# A nanobody against ribosomal protein uL22

An exposed glutamate beside a hydrophobic stretch of helix marks this site on the target, large ribosomal subunit protein uL22 from Parafrankia sp. The binder is a nanobody, and every structure and binding effect here comes from calculation rather than experiment.

Target: MADDLVDGLTRAGLPGAKATARYVHTSPTKARRVVDLVRGRSASEALDILRFAPQAASTDVYKVVASAVANAENNHNLDPATLWIGAAYVDEGPTLKRIRPRAQGRAYRIRKRTSHITVVVESREPVSTGAGARTTRRAR

Starting nanobody: DVQLQASGGGSVQAGGSLRLSCVASQNISGMHFVGWYRQVPGSQRERVALIFVEYITYAGSVEGRFTISRDNAKNSIYLQMNNLKPEDSAVYYCRAHRGDDYWGQGTQVTVSS

Predicted structure:
Amino acid sequence: MADDLVDGLTRAGLPGAKATARYVHTSPTKARRVVDLVRGRSASEALDILRFAPQAASTDVYKVVASAVANAENNHNLDPATLWIGAAYVDEGPTLKRIRPRAQGRAYRIRKRTSHITVVVESREPVSTGAGARTTRRAR
Amino acid sequence: DVQLQASGGGSVQAGGSLRLSCVASQNISGMHFVGWYRQVPGSQRERVALIFVEYITYAGSVEGRFTISRDNAKNSIYLQMNNLKPEDSAVYYCRAHRGDDYWGQGTQVTVSS
Repeated sequence: MADDLVDGLTRAGLPGAKATARYVHTSPTKARRVVDLVRGRSASEALDILRFAPQAASTDVYKVVASAVANAENNHNLDPATLWIGAAYVDEGPTLKRIRPRAQGRAYRIRKRTSHITVVVESREPVSTGAGARTTRRAR
Repeated sequence: DVQLQASGGGSVQAGGSLRLSCVASQNISGMHFVGWYRQVPGSQRERVALIFVEYITYAGSVEGRFTISRDNAKNSIYLQMNNLKPEDSAVYYCRAHRGDDYWGQGTQVTVSS
């Protein structure tokens, strides 16, 4: 969407970044099922889910999540450990039509749907000027 | 639980090189990212270099001089530091992350003029 980020802030008002893969060779329905698995999760949890998910589109979504995290770290110096998937969505791309010539000179068409996959990550570090609201990180 | 042991720091004259090593107690191949950070007294810890999935990033002040690498078979993370400058003096910490954060104890690097 055109306003996923304004002045480096997500719609939630948090520092963030996004990545979009355009013209991905997977149907929007298949891509959306995978994106739904990770929406709202931490980037770390999302990468684990996508790494082991069996769907073919998981590879494509994995790359987009990784790219969004890399953008956040490289361009805005955000700590990857603090990143969450604040938005994730799939737009329908053009349907690619392939013409297959034959020996008789007759052509026929094959239709391939494409997708545009967008992931927006945001940093969810608490900002506190007082002592009270911090959550102690679990040590394992 | 993963423990990281950093080593390879020391004193060196400007223009010299050092190679930092960080050995993990367990397999690091599943880590989402690994990296090196540094801290001088009175400042926040800053990223020096990071490997995230297929991406490698560097702080602008070290790009072209430092190279991060990892060897999953040896559970090790390395930082090759060339053409060292006095402003590179700091305690260097290795980091590995997969939901939980793991930090090395730090190794001091001191670069004299």

Numbering runs sequentially along each chain, without an antibody scheme. Each trial makes substitutions in the baseline, the best nanobody so far.

## CDR1 and the neighboring loops

Problem: What follows from Leu50 to Ala with Tyr55 to Thr? Leu50 grazes target Pro80, while Tyr55 covers target Ala66, Ser67 and Ala70.

Solution: The variant is a far poorer predicted binder, with no reliable placement. Both side chains shrink, probably sacrificing packing.

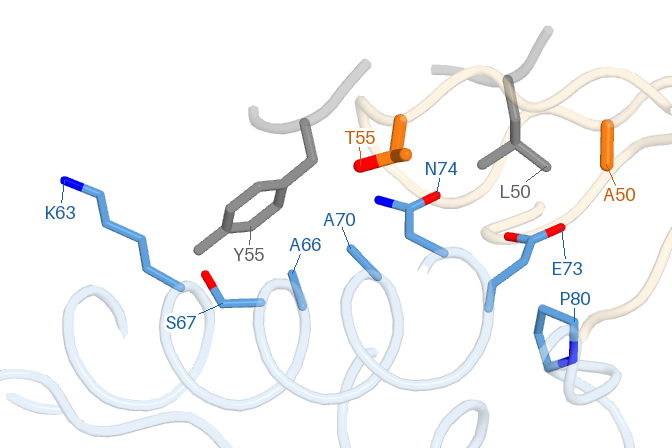
Leu50 to Ala and Tyr55 to Thr near target Ala66, Ala70 and Pro80, with old side chains gray, new ones orange and target residues blue. Here and below, any dashes link polar atoms that lie close in one sampled model; the description keeps to bonds found in a majority of the models.

Problem: How do His32 to Gln, Phe33 to Asp and Tyr55 to Thr fare? His32 hydrogen-bonds to target Ser44 and Asp48, Phe33 rests on target Pro80 and Ala81, and Tyr55 covers the helix.

Solution: They are expected to reduce affinity sharply. No dependable pose emerges, perhaps because polar groups replace rings that pack against the target.

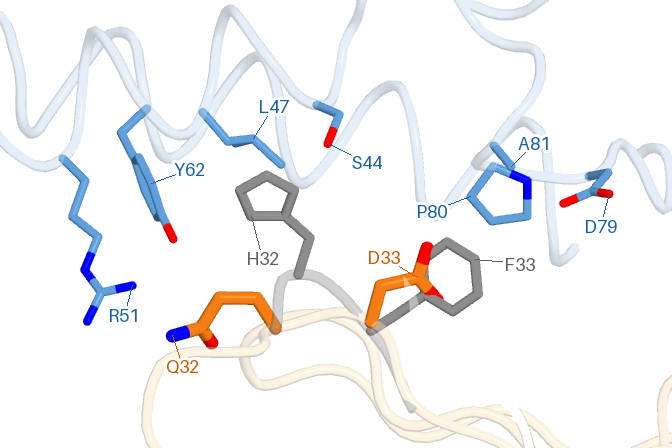
His32 to Gln and Phe33 to Asp, overlaid on the baseline pose near target Ser44 and Pro80.

Problem: What about Gly30 to Asp with Tyr102 to Asp? Gly30 brushes target Arg51, and Tyr102 has no lasting contact.

Solution: This is expected to be a weaker binder. Its placement is uncertain, and the old contacts do not explain the loss.

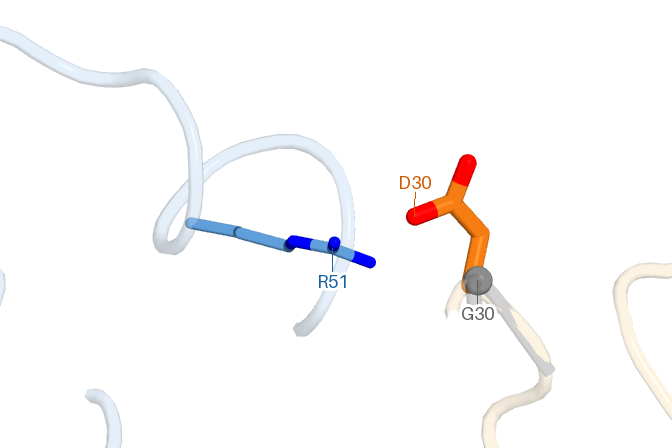
Gly30 to Asp, overlaid on the baseline pose beside target Arg51.

Problem: What does Leu50 to His do, where leucine only skims target Pro80?

Solution: Affinity is expected to fall steeply, and the pose becomes unreliable. A polar ring may fit badly beside the nonpolar proline.

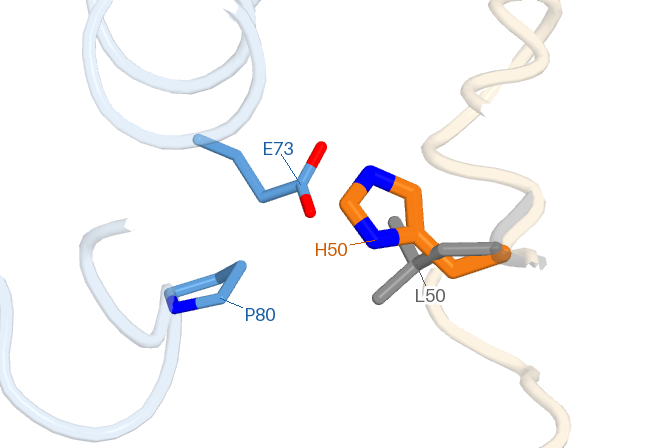
Leu50 to His, overlaid on the baseline pose near target Glu73 and Pro80.

Problem: How does His32 to Thr fare? Besides its hydrogen bonds, histidine presses against target Ser44 and Leu47.

Solution: The result is a poorer predicted binder without a clear pose. Threonine can hydrogen-bond but probably lacks the ring's reach and shape.

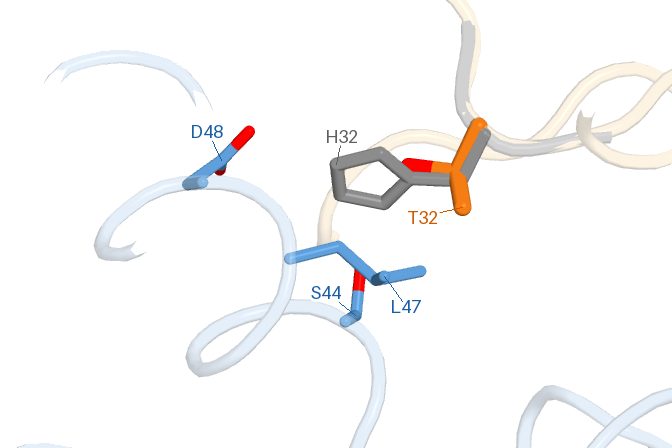
His32 to Thr, overlaid on the baseline pose near target Ser44, Leu47 and Asp48.

Problem: What comes of Phe33 to Tyr, where the ring lies against target Pro80 and Ala81?

Solution: A much weaker binder is expected, with no trustworthy placement. The added hydroxyl may find neither room nor a partner.

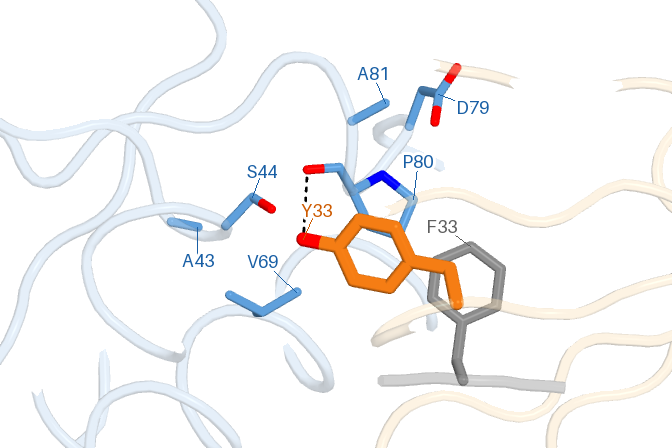
Phe33 to Tyr near target Asp79, Pro80 and Ala81.

Problem: What about Ser29 to Gln, His32 to Gln and Phe33 to Met? Ser29 grazes target Arg51, while the rings meet target Ser44 and Pro80, respectively.

Solution: Together they are expected to reduce affinity, and the pose is doubtful. Flexible chains may substitute poorly for rings, though no single cause is isolated.

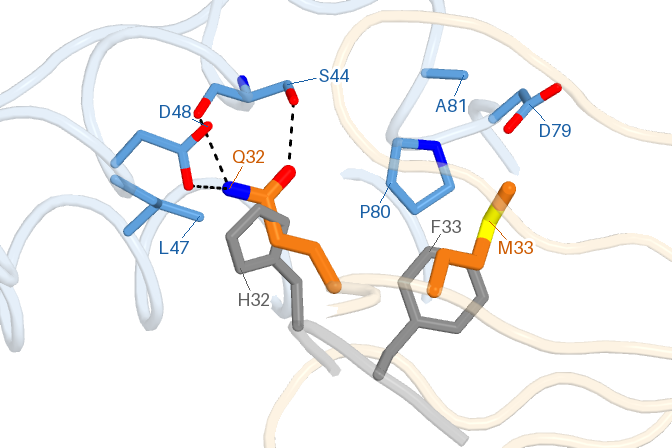
His32 to Gln and Phe33 to Met near target Ser44, Asp48 and Pro80.

## The margins of the interface

Problem: How do Val53 to Ile and Arg95 to Thr fare? Val53 touches target Tyr62 and Ala66, and Arg95 forms a salt bridge with target Asp79.

Solution: The pair makes a far poorer predicted binder that cannot be placed reliably. Threonine cannot keep the salt bridge, and isoleucine may crowd the helix.

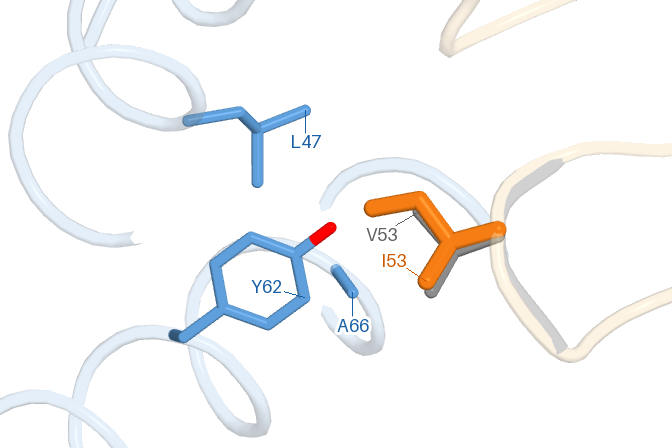
Val53 to Ile, overlaid on the baseline pose near target Leu47, Tyr62 and Ala66.

Problem: What follows from Gly30 to Asp, Thr57 to Gly and Asp100 to Tyr? Gly30 and Asp100 skim target Arg51 and Arg140, respectively; Thr57 hydrogen-bonds to target Glu73 and touches Asn74.

Solution: They are expected to enhance affinity, and all enter the baseline. Asp30 and Gly57 make only glancing contacts, and Tyr100 makes no steady one. The nanobody shifts, perhaps into a better fit, but the contacts leave the gain unexplained.

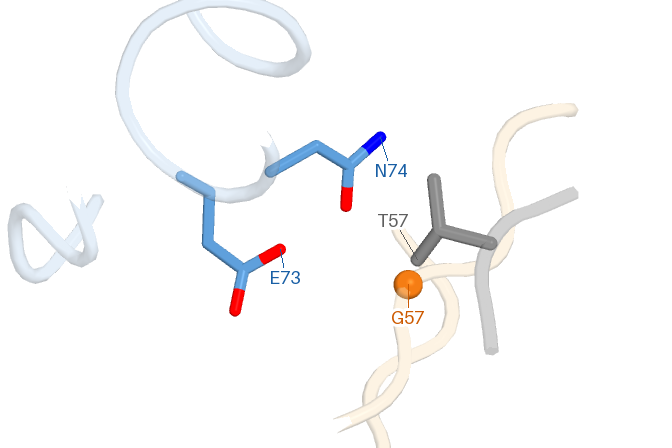
Thr57 to Gly beside target Glu73 and Asn74.

Problem: What do Asp101 to Arg and Tyr102 to His do? Asp101 brushes target Ala81 and Thr135, while Tyr102 has no regular partner.

Solution: The variant is expected to be a far weaker binder, with an unresolved pose. Repulsion from the target's arginine-rich tail is one possibility.

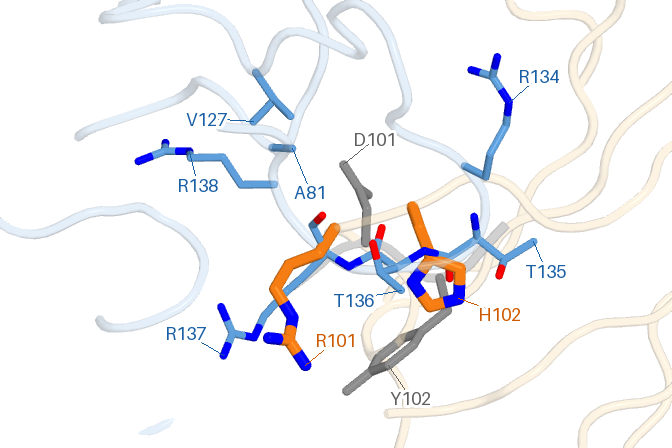
Asp101 to Arg and Tyr102 to His, overlaid on the baseline pose near target Ala81, Arg134 and Thr135.

Problem: What about His32 to Arg, where histidine still hydrogen-bonds to target Ser44 and Asp48?

Solution: This is expected to reduce affinity greatly, and no convincing pose remains. As with threonine and glutamine, the ring's shape may be what is missed, despite arginine's charge complementing Asp48.

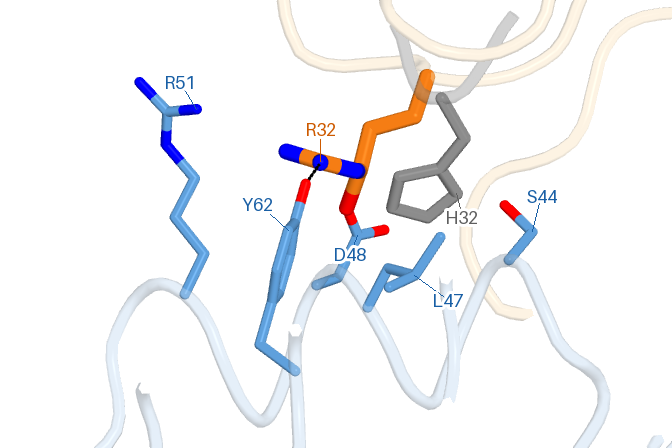
His32 to Arg near target Ser44, Asp48 and Arg51.

Problem: How does Tyr100 to Ser fare, given that tyrosine has no persistent target contact?

Solution: It gives a poorer predicted binder. The pose moves, and serine finds no steady partner either, so tyrosine may act indirectly by shaping CDR3.

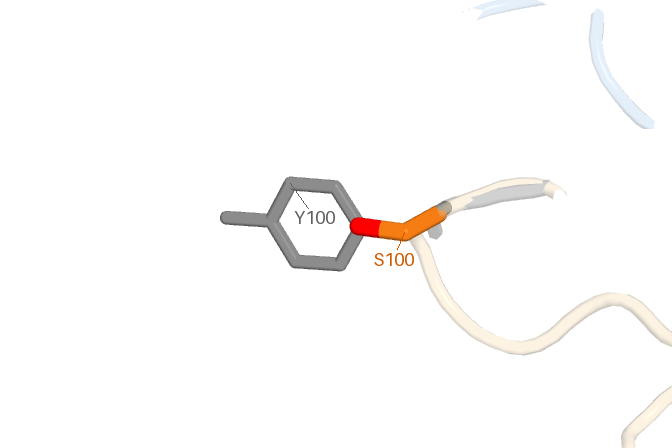
Tyr100 to Ser, with the old binder overlaid on the new pose and no target residue close enough to draw.

## CDR2 and CDR3 along the helices

Problem: What comes of Asp30 to Tyr, Leu50 to Phe and Phe52 to Tyr? Asp30 grazes target Arg51, Leu50 now meets target Glu73 and Pro80, and Phe52 contacts target Leu47, Ala66 and Val69.

Solution: A much weaker binder is expected, with no credible placement. All the side chains grow, so crowding is plausible.

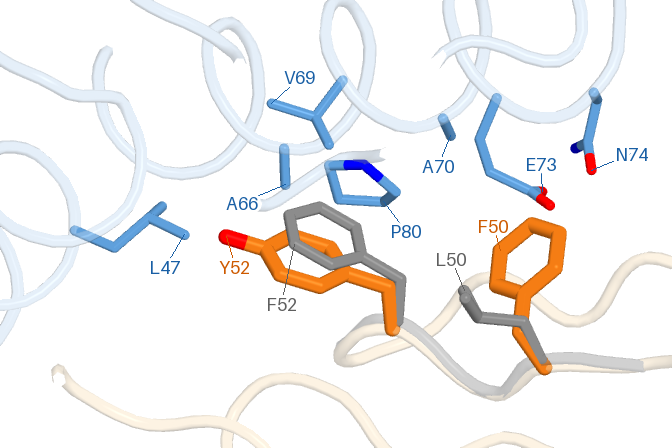
Leu50 to Phe and Phe52 to Tyr, overlaid on the baseline pose near target Val69, Glu73 and Pro80.

Problem: What does Phe52 to Ile do alone, at that contact with target Leu47, Ala66 and Val69?

Solution: It yields a far better predicted binder and becomes the baseline. Ile52 sits against target Val69, Ala70 and Glu73, and Val53 now reaches target Leu47, although His32 loses a hydrogen bond to target Ser44. The smaller, branched chain probably lets CDR2 settle more snugly.

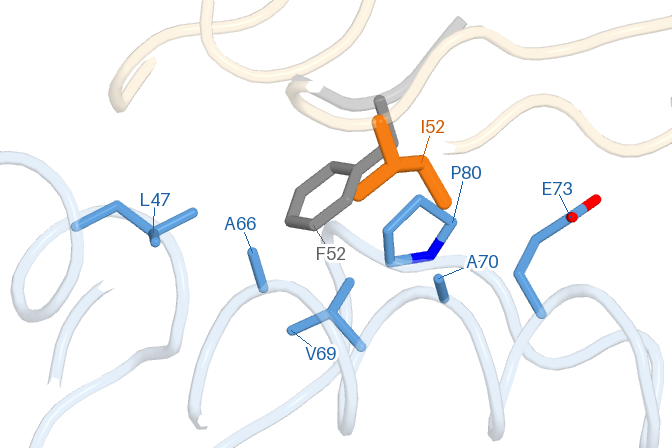
Phe52 to Ile near target Val69, Ala70 and Glu73.

Problem: What about Leu50 to Ile with Gly99 to Phe? Leu50 touches target Glu73 and Pro80, and Gly99's backbone hydrogen-bonds to target Ser44.

Solution: This is expected to be a stronger binder, and both substitutions carry forward. Ile50 keeps only the Glu73 contact. Phe99 lies across target Ser44, Glu45 and Asp48, while His97 and the Arg98 backbone take up hydrogen bonding to Ser44. The added ring contact may help, though neither substitution is tested alone.

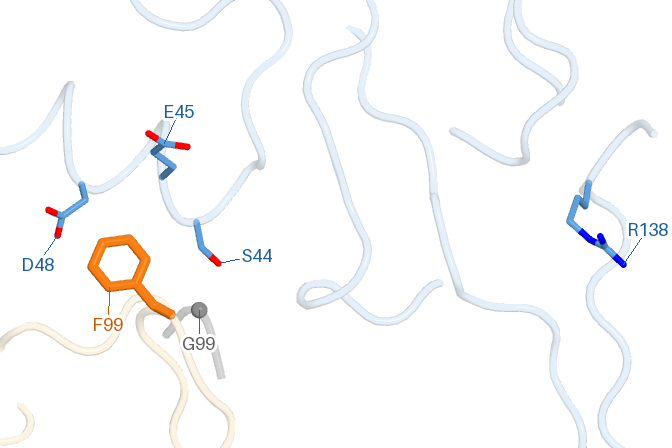
Gly99 to Phe near target Ser44, Glu45 and Asp48.

Problem: How does Asp101 to Met fare, where aspartate just brushes target Ala81?

Solution: It is expected to reduce affinity, so the baseline stands. Met101 meets target Thr135, Ile52 reaches target Pro80, and His32 hydrogen-bonds to the backbone of target Asp48. However, Phe99 leaves target Ser44, suggesting that aspartate helps position CDR3.

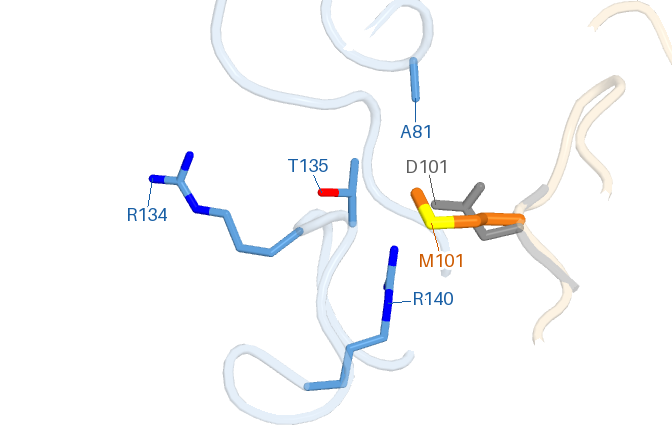
Asp101 to Met, with the old binder overlaid on the new pose near target Ala81 and Thr135.

## The whole interface

The best design, a far better predicted binder than the start, has a confidently modelled interface and carries Asp30, Ile50, Ile52, Gly57, Phe99 and Tyr100.

Final nanobody: DVQLQASGGGSVQAGGSLRLSCVASQNISDMHFVGWYRQVPGSQRERVAIIIVEYIGYAGSVEGRFTISRDNAKNSIYLQMNNLKPEDSAVYYCRAHRFYDYWGQGTQVTVSS

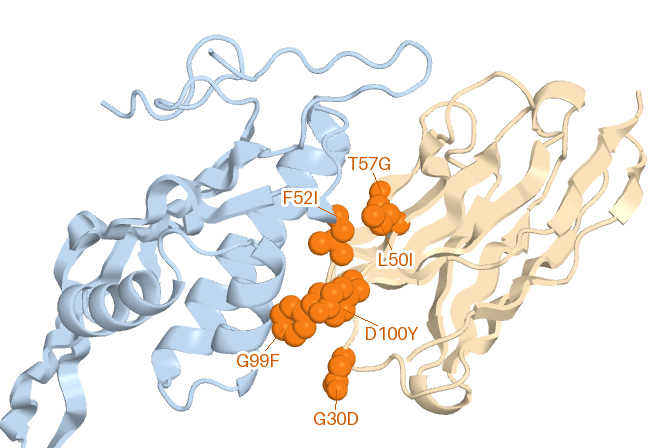
The final complex, with the target pale blue, the binder pale orange and side chains that differ from the start as orange spheres.

The predictions favor branched aliphatic side chains at binder positions 50, 52 and 53, with Tyr55 alongside, covering the target from Leu47 and Tyr62 to Glu73. Around target Ser44 they favor His32 and His97 for hydrogen bonding and Phe99 for packing, with Phe33 against target Pro80 and Ala81. Salt bridges complete the modelled interface: binder Asp30, Arg47, Arg95 and Arg98 pair with target Arg51, Glu73, Asp79 and Asp48, respectively.

The predictions argue against replacing His32, Phe33 or Asp101, putting rings at positions 50 or 52, and trimming Tyr100 to serine, even though that tyrosine has no steady contact with the target.